# Reading a nanobody interface, one round at a time

The target is a phosphonate transporter from Pseudomonadota, or possibly one domain of it: MSDVERDALPFGIVGFPADTTVQVYNATEARLSGLDRASVMGVPFFEAVAQCMNNFMVAQRFEEEPEIDDIVPYVLTLRMRPTKVRLRLLASPETARRYVLIER

The starting binder is a 126-residue nanobody: QVQLQESGGGLVAAGGSLRLSCAASGNISRIIATGWYRQAPGKERELVASILSGGSTVYADSVKGRFTISRDNAKNTVYLAMASLKPEDTAVYYCAALTLNTDPSSRDPDGLRLYWGQGTQVTVSS

The site combines the target's N-terminal stretch (M1 to I13) with strands and loops from its C-terminal half, chiefly R86 to E103. Residues are numbered sequentially along each chain, without an antibody numbering scheme.

All structures and binding effects here are computed predictions, not measurements. Each round changes the best design so far, the template, and is compared with it.

## Round 1: D110L

Suppose we claim that the D110L variant and the template bind about equally. True or false? False; the variant is predicted to bind worse.

In CDR3, the binder's D110 forms salt bridges with target R6 and R97 and hydrogen bonds with target Y99 and the M1 backbone. Leucine offers neither charge nor side-chain hydrogen bonds, which probably explains why the variant has no reliable modelled position. The template stays.

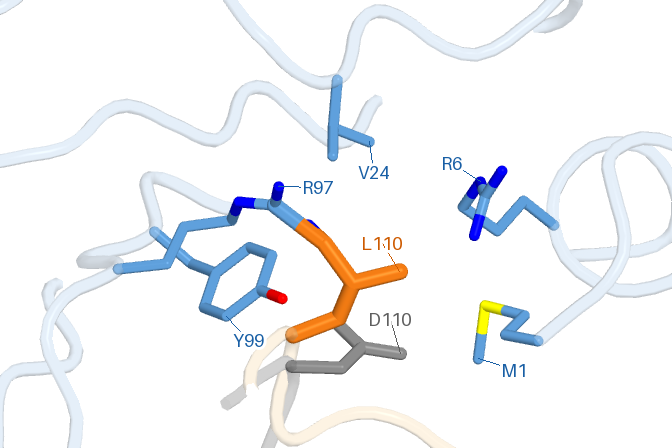
D110L near target M1, R6, R97 and Y99, with the old side chain gray, the new one orange and target residues blue. Only one of the repeated predictions is pictured each time, with dashes for its possible hydrogen bonds; a bond that most other predictions lack is treated as absent in the text.

## Round 2: I32W and D110M

Does combining I32W with D110M hurt binding? Yes, the prediction is that it does.

The binder's I32, in CDR1, rests against target R88 and L90, and tryptophan is much bulkier. Methionine, like leucine, cannot supply the salt bridges at 110. The complex is again too uncertain to read, and we cannot divide the blame. Neither change is kept.

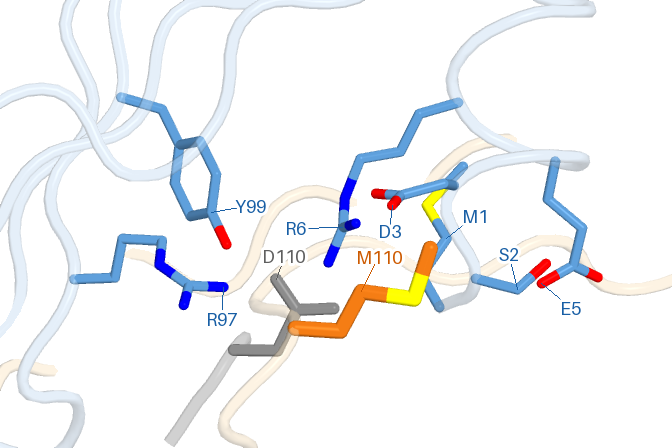
D110M near target M1, R6, R97 and Y99, with the variant laid onto the earlier design's pose.

## Round 3: L100F

Would L100F help or hurt the interaction? It is predicted to help, by a wide margin.

Leucine at this CDR3 position contacts target L90. Phenylalanine keeps that contact and extends to A91, S92 and Y99, while the binder's neighboring N101 gains hydrogen bonds to target S92 and E94. The broad ring seems to cover a surface that leucine leaves partly bare. L100F enters the template.

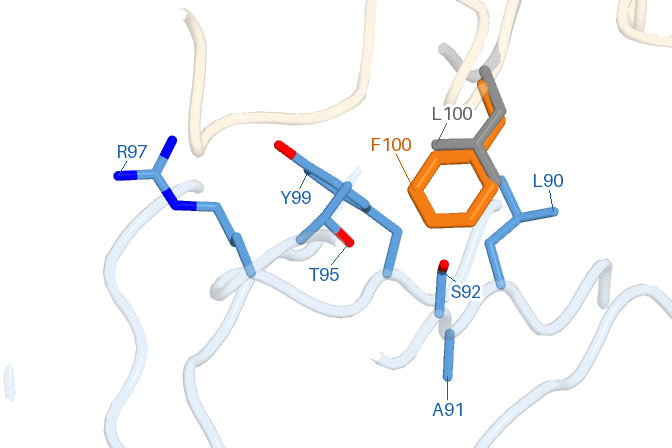
L100F beside target L90, A91, S92 and Y99.

## Round 4: L112P

Does L112P favor or disfavor binding? It strongly disfavors it in the prediction.

The binder's L112, also in CDR3, lies against the ring of target Y99. Proline has less reach, restricts the backbone and lacks an amide hydrogen, so it may distort the loop near D110. With no dependable structure for the variant, that remains an inference. Leucine stays.

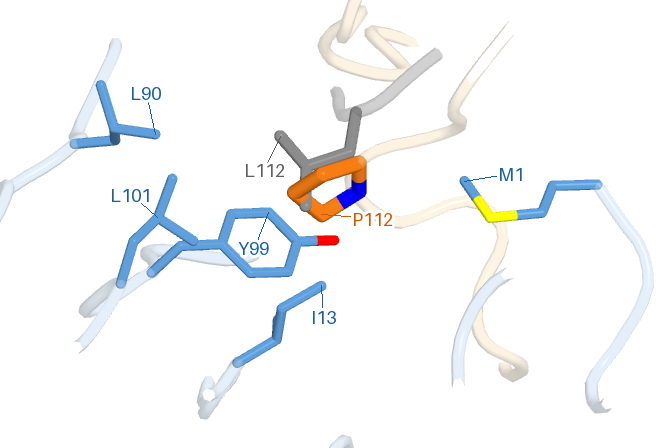
L112P with target M1, I13, L90, Y99 and L101.

## Round 5: L112F and R113E

Is it true that a variant with L112F and R113E binds about as well as the template? No; it is predicted to bind far worse.

F112 keeps target Y99 and adds M1 and L90. Next door, the binder's R113 only grazes target M1, and glutamate makes no lasting contact. Binder L114 loses M1, and N101 loses its bond to target E94. The larger ring may displace the loop, or the charge reversal may be responsible. Both changes are dropped.

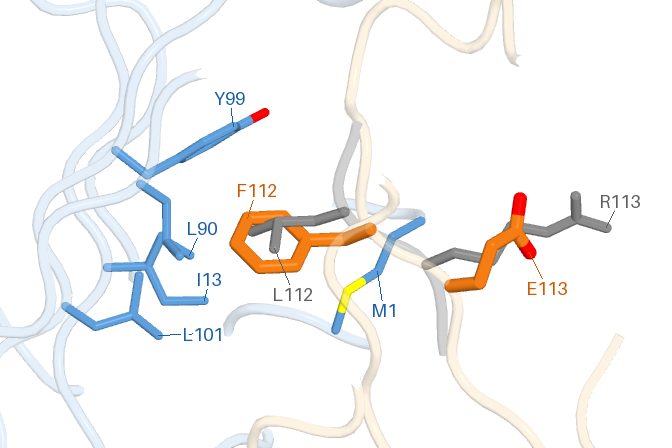
L112F and R113E, with target M1, L90 and Y99.

## Round 6: I32D and L112M

Do I32D and L112M together hurt binding? Yes, the modelled loss is large.

D32 trades nonpolar contact with target R88 for a salt bridge, but also sits near the target's negative D69, which may offset the benefit. M112 touches target I13 as well as Y99. Binder S56 and N101 lose hydrogen bonds to target R86 and E94, respectively. Either change could be at fault, and the template stands.

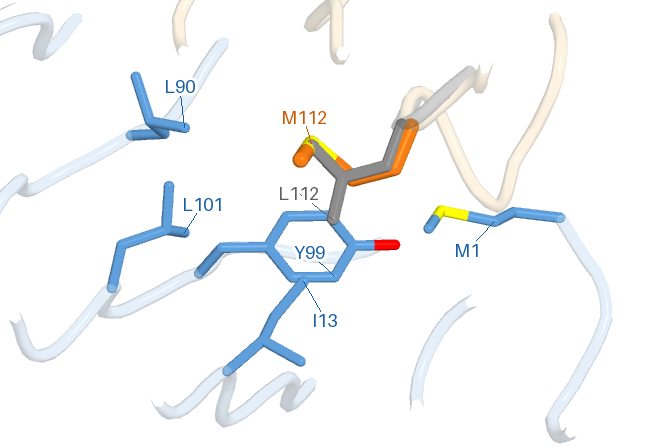
L112M beside target I13 and Y99.

## Round 7: V58F

Should we expect V58F to help or hurt? Neither, really; predicted binding is about the same.

Valine at this CDR2 position touches target P10, and phenylalanine finds no further partner. The binder's framework Y37 loses its hydrogen bond to the backbone of target A8. Extra bulk seems to buy little here, and the template keeps valine.

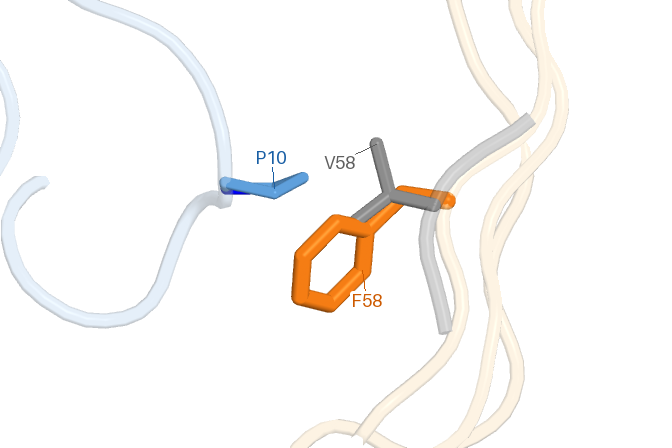
V58F next to target P10.

## Round 8: G111S and L114R

Consider G111S with L114R: does the pair favor or disfavor binding? It is predicted to disfavor it heavily.

In CDR3, S111 sits more firmly against target T95 than glycine does. L114 lies along target M1 and E5, whereas arginine retains only M1 and forms no salt bridge with E5. New contacts appear, including a salt bridge from binder R30 to target E67, but binder Y37 and N101 lose hydrogen bonds. Losing either glycine's flexibility or leucine's fit could be costly. Neither change is kept.

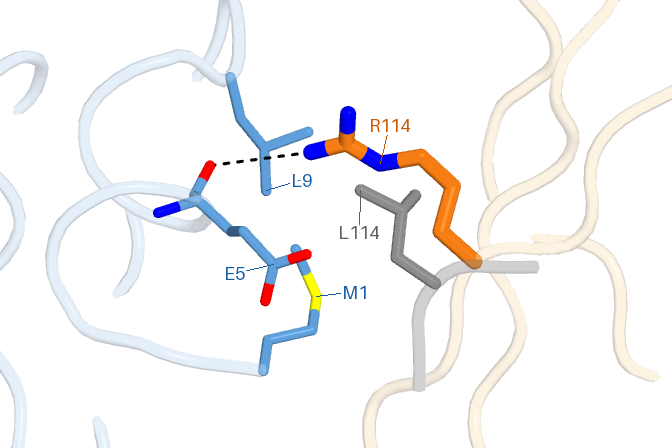
L114R near target M1, E5 and L9.

## Round 9: P109G and L114G

A variant with P109G and L114G binds about as well as the template. True or false? False; its computed binding is much worse.

The binder's P109, in CDR3, makes backbone-to-backbone hydrogen bonds with target A96 and R97, and glycine retains only the link to R97. G114 gives up target M1 and E5. Binder L112 gains target I13, but L98 loses L9. A looser loop and a missing nonpolar side chain are both plausible causes. The template is unchanged.

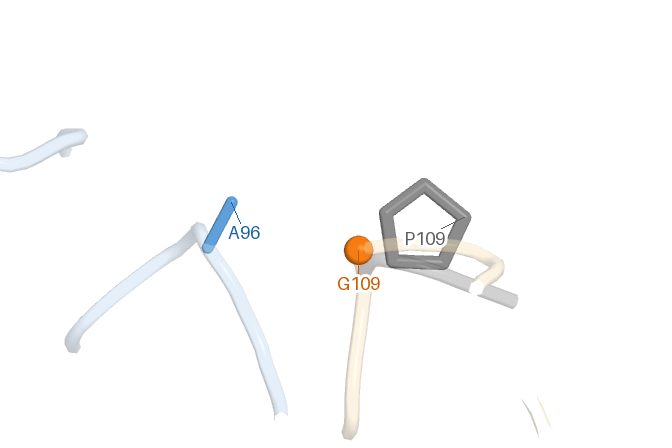
P109G beside target A96.

## Round 10: S56Q and L112F

Does S56Q with L112F hurt binding? Yes, and severely, according to the prediction.

In CDR2, S56 hydrogen-bonds to target R86, whereas glutamine merely leans against it. F112 again reaches target M1, L90 and Y99, and binder N101 again loses E94. Both variants carrying F112 fare badly, which casts suspicion on the ring, though it is never tested alone. Both changes are set aside.

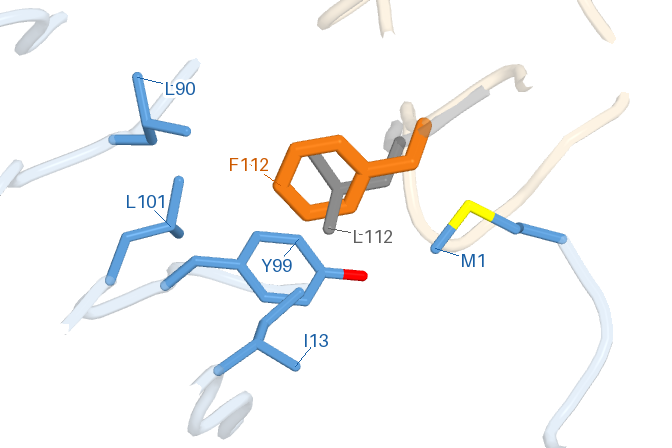
L112F among target M1, L90 and Y99.

## Round 11: L52T and G54T

Would L52T and G54T together help or hurt? They are predicted to help.

Both lie in CDR2. L52 contacts target F11 and E103, while the smaller threonine only brushes E103. At 54, glycine hardly reaches target I71 and R86, but threonine rests against I71 and hydrogen-bonds to R86. Its methyl and hydroxyl plausibly suit this mixed surface, though the gain belongs to the pair. Binder T102 picks up target S92, while N101 loses its bonds to S92 and E94. Both threonines join the template.

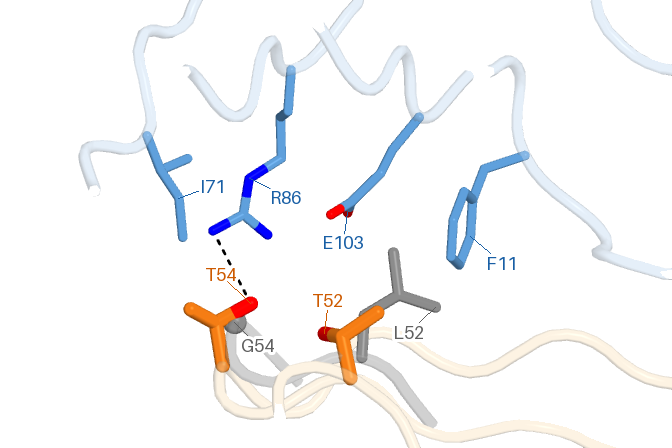
L52T and G54T with target F11, I71, R86 and E103.

## Round 12: S56T and S105Y

Do S56T and S105Y, taken together, favor or disfavor binding? They do neither in the prediction.

T56 keeps serine's hydrogen bond to target R86 and adds one to E103. Position 105, in CDR3, has no persistent target contact as serine or tyrosine. Binder N101 regains target S92 and touches T95, while T102 lets go of S92. These exchanges bring no clear benefit, so the template stays.

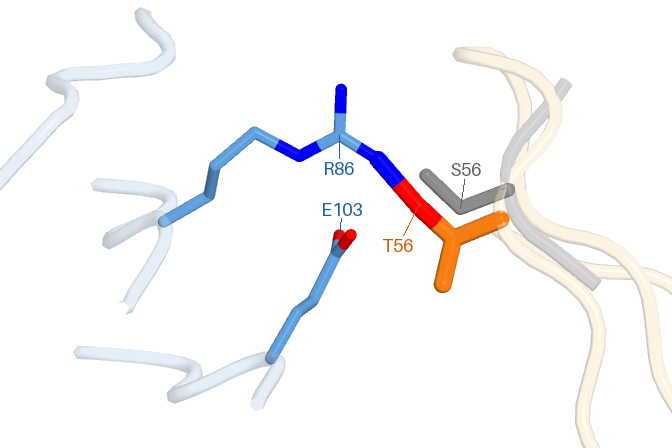
S56T beside target R86 and E103.

## Round 13: L98I and D110P

Can we claim that L98I with D110P leaves binding about equal? We cannot; the variant is predicted to bind worse.

In CDR3, L98 contacts target M1, L9 and F11, and isoleucine loses M1. P110 lies against target E94 and T95, with none of aspartate's salt bridges or hydrogen bonds. Binder P109 also loses its backbone pairing with target A96 and R97. The result fits the earlier losses at 110, although L98I may contribute. Neither change is kept.

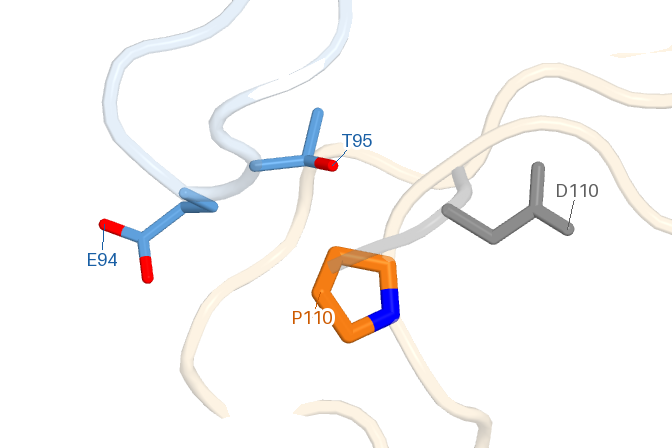
D110P near target E94 and T95, with the old binder laid onto the new pose.

## Round 14: T54G and S106D

Does T54G with S106D hurt binding? No, predicted binding is essentially unchanged.

Glycine gives up target I71 but still hydrogen-bonds to R86, through its backbone. Position 106, in CDR3, stays clear of the target with either side chain, and binder T102 loses target S92. Unless S106D compensates, T54 seems dispensable, so we should not credit it alone for round 11. The template retains T54 and S106.

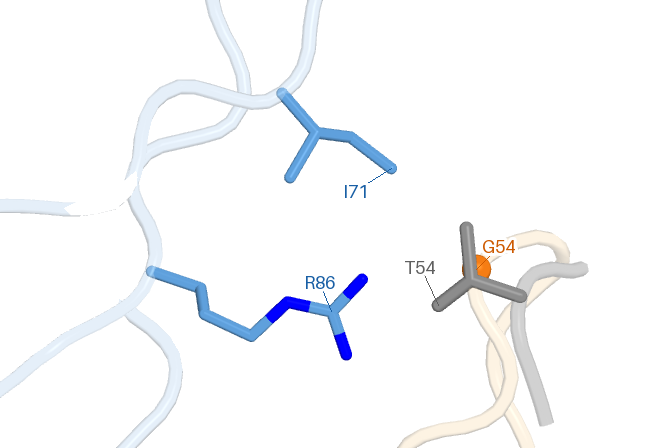
T54G near target I71 and R86.

## Round 15: S50W and F100V

Would S50W with F100V help or hurt? The pair is expected to hurt.

In CDR2, S50 just skims target P10, while tryptophan spreads over L9, P10 and F11. Valine at 100 keeps only target L90, surrendering A91, S92, T95 and Y99. Binder A33 loses target F11, and P109 loses its bond to A96. Round 3 makes the missing ring a likely cause, but W50 may also crowd its neighbors. The template holds.

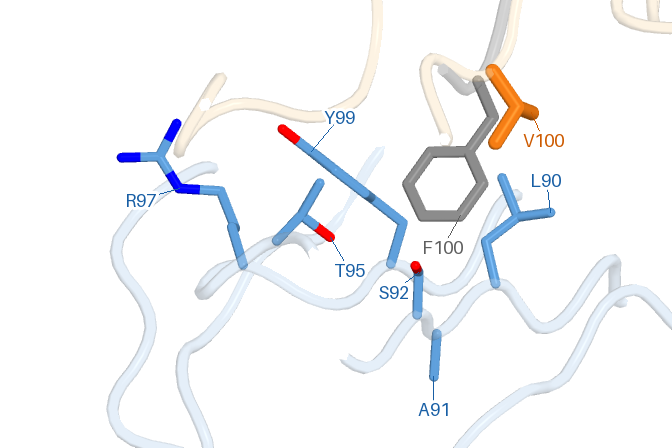
F100V with target L90, A91, S92, T95 and Y99.

## Round 16: S56T

Does S56T on its own favor or disfavor binding? It does neither; the computed result is about level.

The hydrogen bond from binder position 56 switches from target R86 to E103. A hydroxyl can accept from arginine or donate to glutamate, so this looks like an even trade. Serine stays.

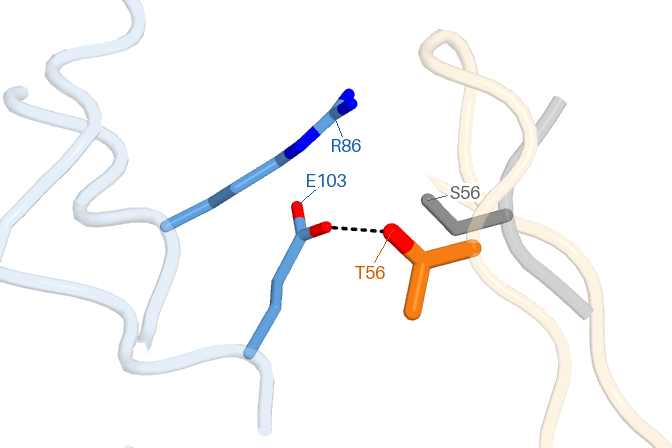
S56T with target R86 and E103.

## Round 17: V58S and S105Y

The variant with V58S and S105Y binds about as well as the template. True or false? False; it is predicted to bind better.

S58 still touches target P10, and Y105 makes no stable contact. Binder T52 now meets target F11, and T52 and T54 both hydrogen-bond to target E103. In exchange, binder Y37, L47 and S56 lose their contacts with target A8, P10 and R86, respectively. A smaller residue at 58 may let CDR2 settle differently, but neither change is isolated. Both are kept.

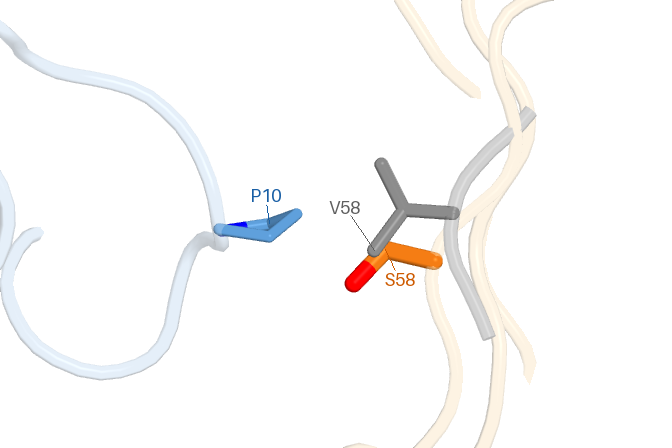
V58S next to target P10.

## What this target asks of a binder

The best design comes from round 17 and carries L52T, G54T, V58S, L100F and S105Y. Its modelled interface is confident, and it is predicted to bind far better than the starting nanobody.

Its sequence is: QVQLQESGGGLVAAGGSLRLSCAASGNISRIIATGWYRQAPGKERELVASITSTGSTSYADSVKGRFTISRDNAKNTVYLAMASLKPEDTAVYYCAALTFNTDPYSRDPDGLRLYWGQGTQVTVSS

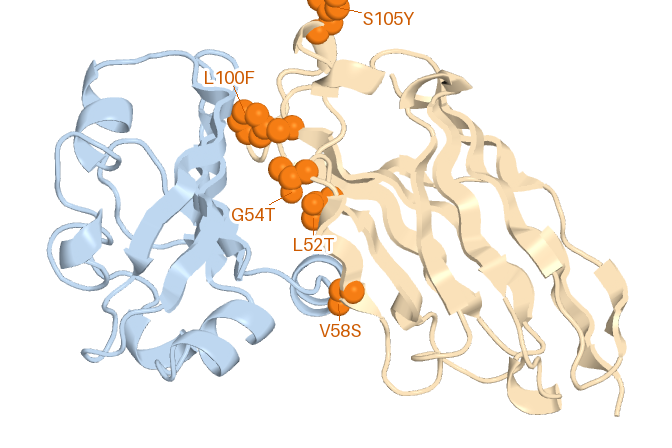
The final complex, with the target pale blue, the binder pale orange and side chains that differ from the start as orange spheres.

The predictions favor a CDR3 with an aromatic ring at 100, covering target L90, A91, S92, T95 and Y99, and an aspartate at 110, between target R6 and R97. These positions have the clearest support from single changes. Around them, the favored design keeps P109 for backbone pairing and leucines at 98, 112 and 114 against target F11, Y99 and M1.

In CDR2, the predictions favor small hydroxyl-bearing side chains facing target R86, R88 and E103, with serine tolerated beside P10, though the gains here come only in pairs of changes. CDR1 keeps the nonpolar I32 against target R88 and L101.

The predictions argue against removing the charge at 110 or placing proline at 112. Less certainly, they discourage shrinking 100 or replacing I32, P109, L112 or L114. Added contacts alone are a poor guide, since several variants gain them and are still predicted to bind worse.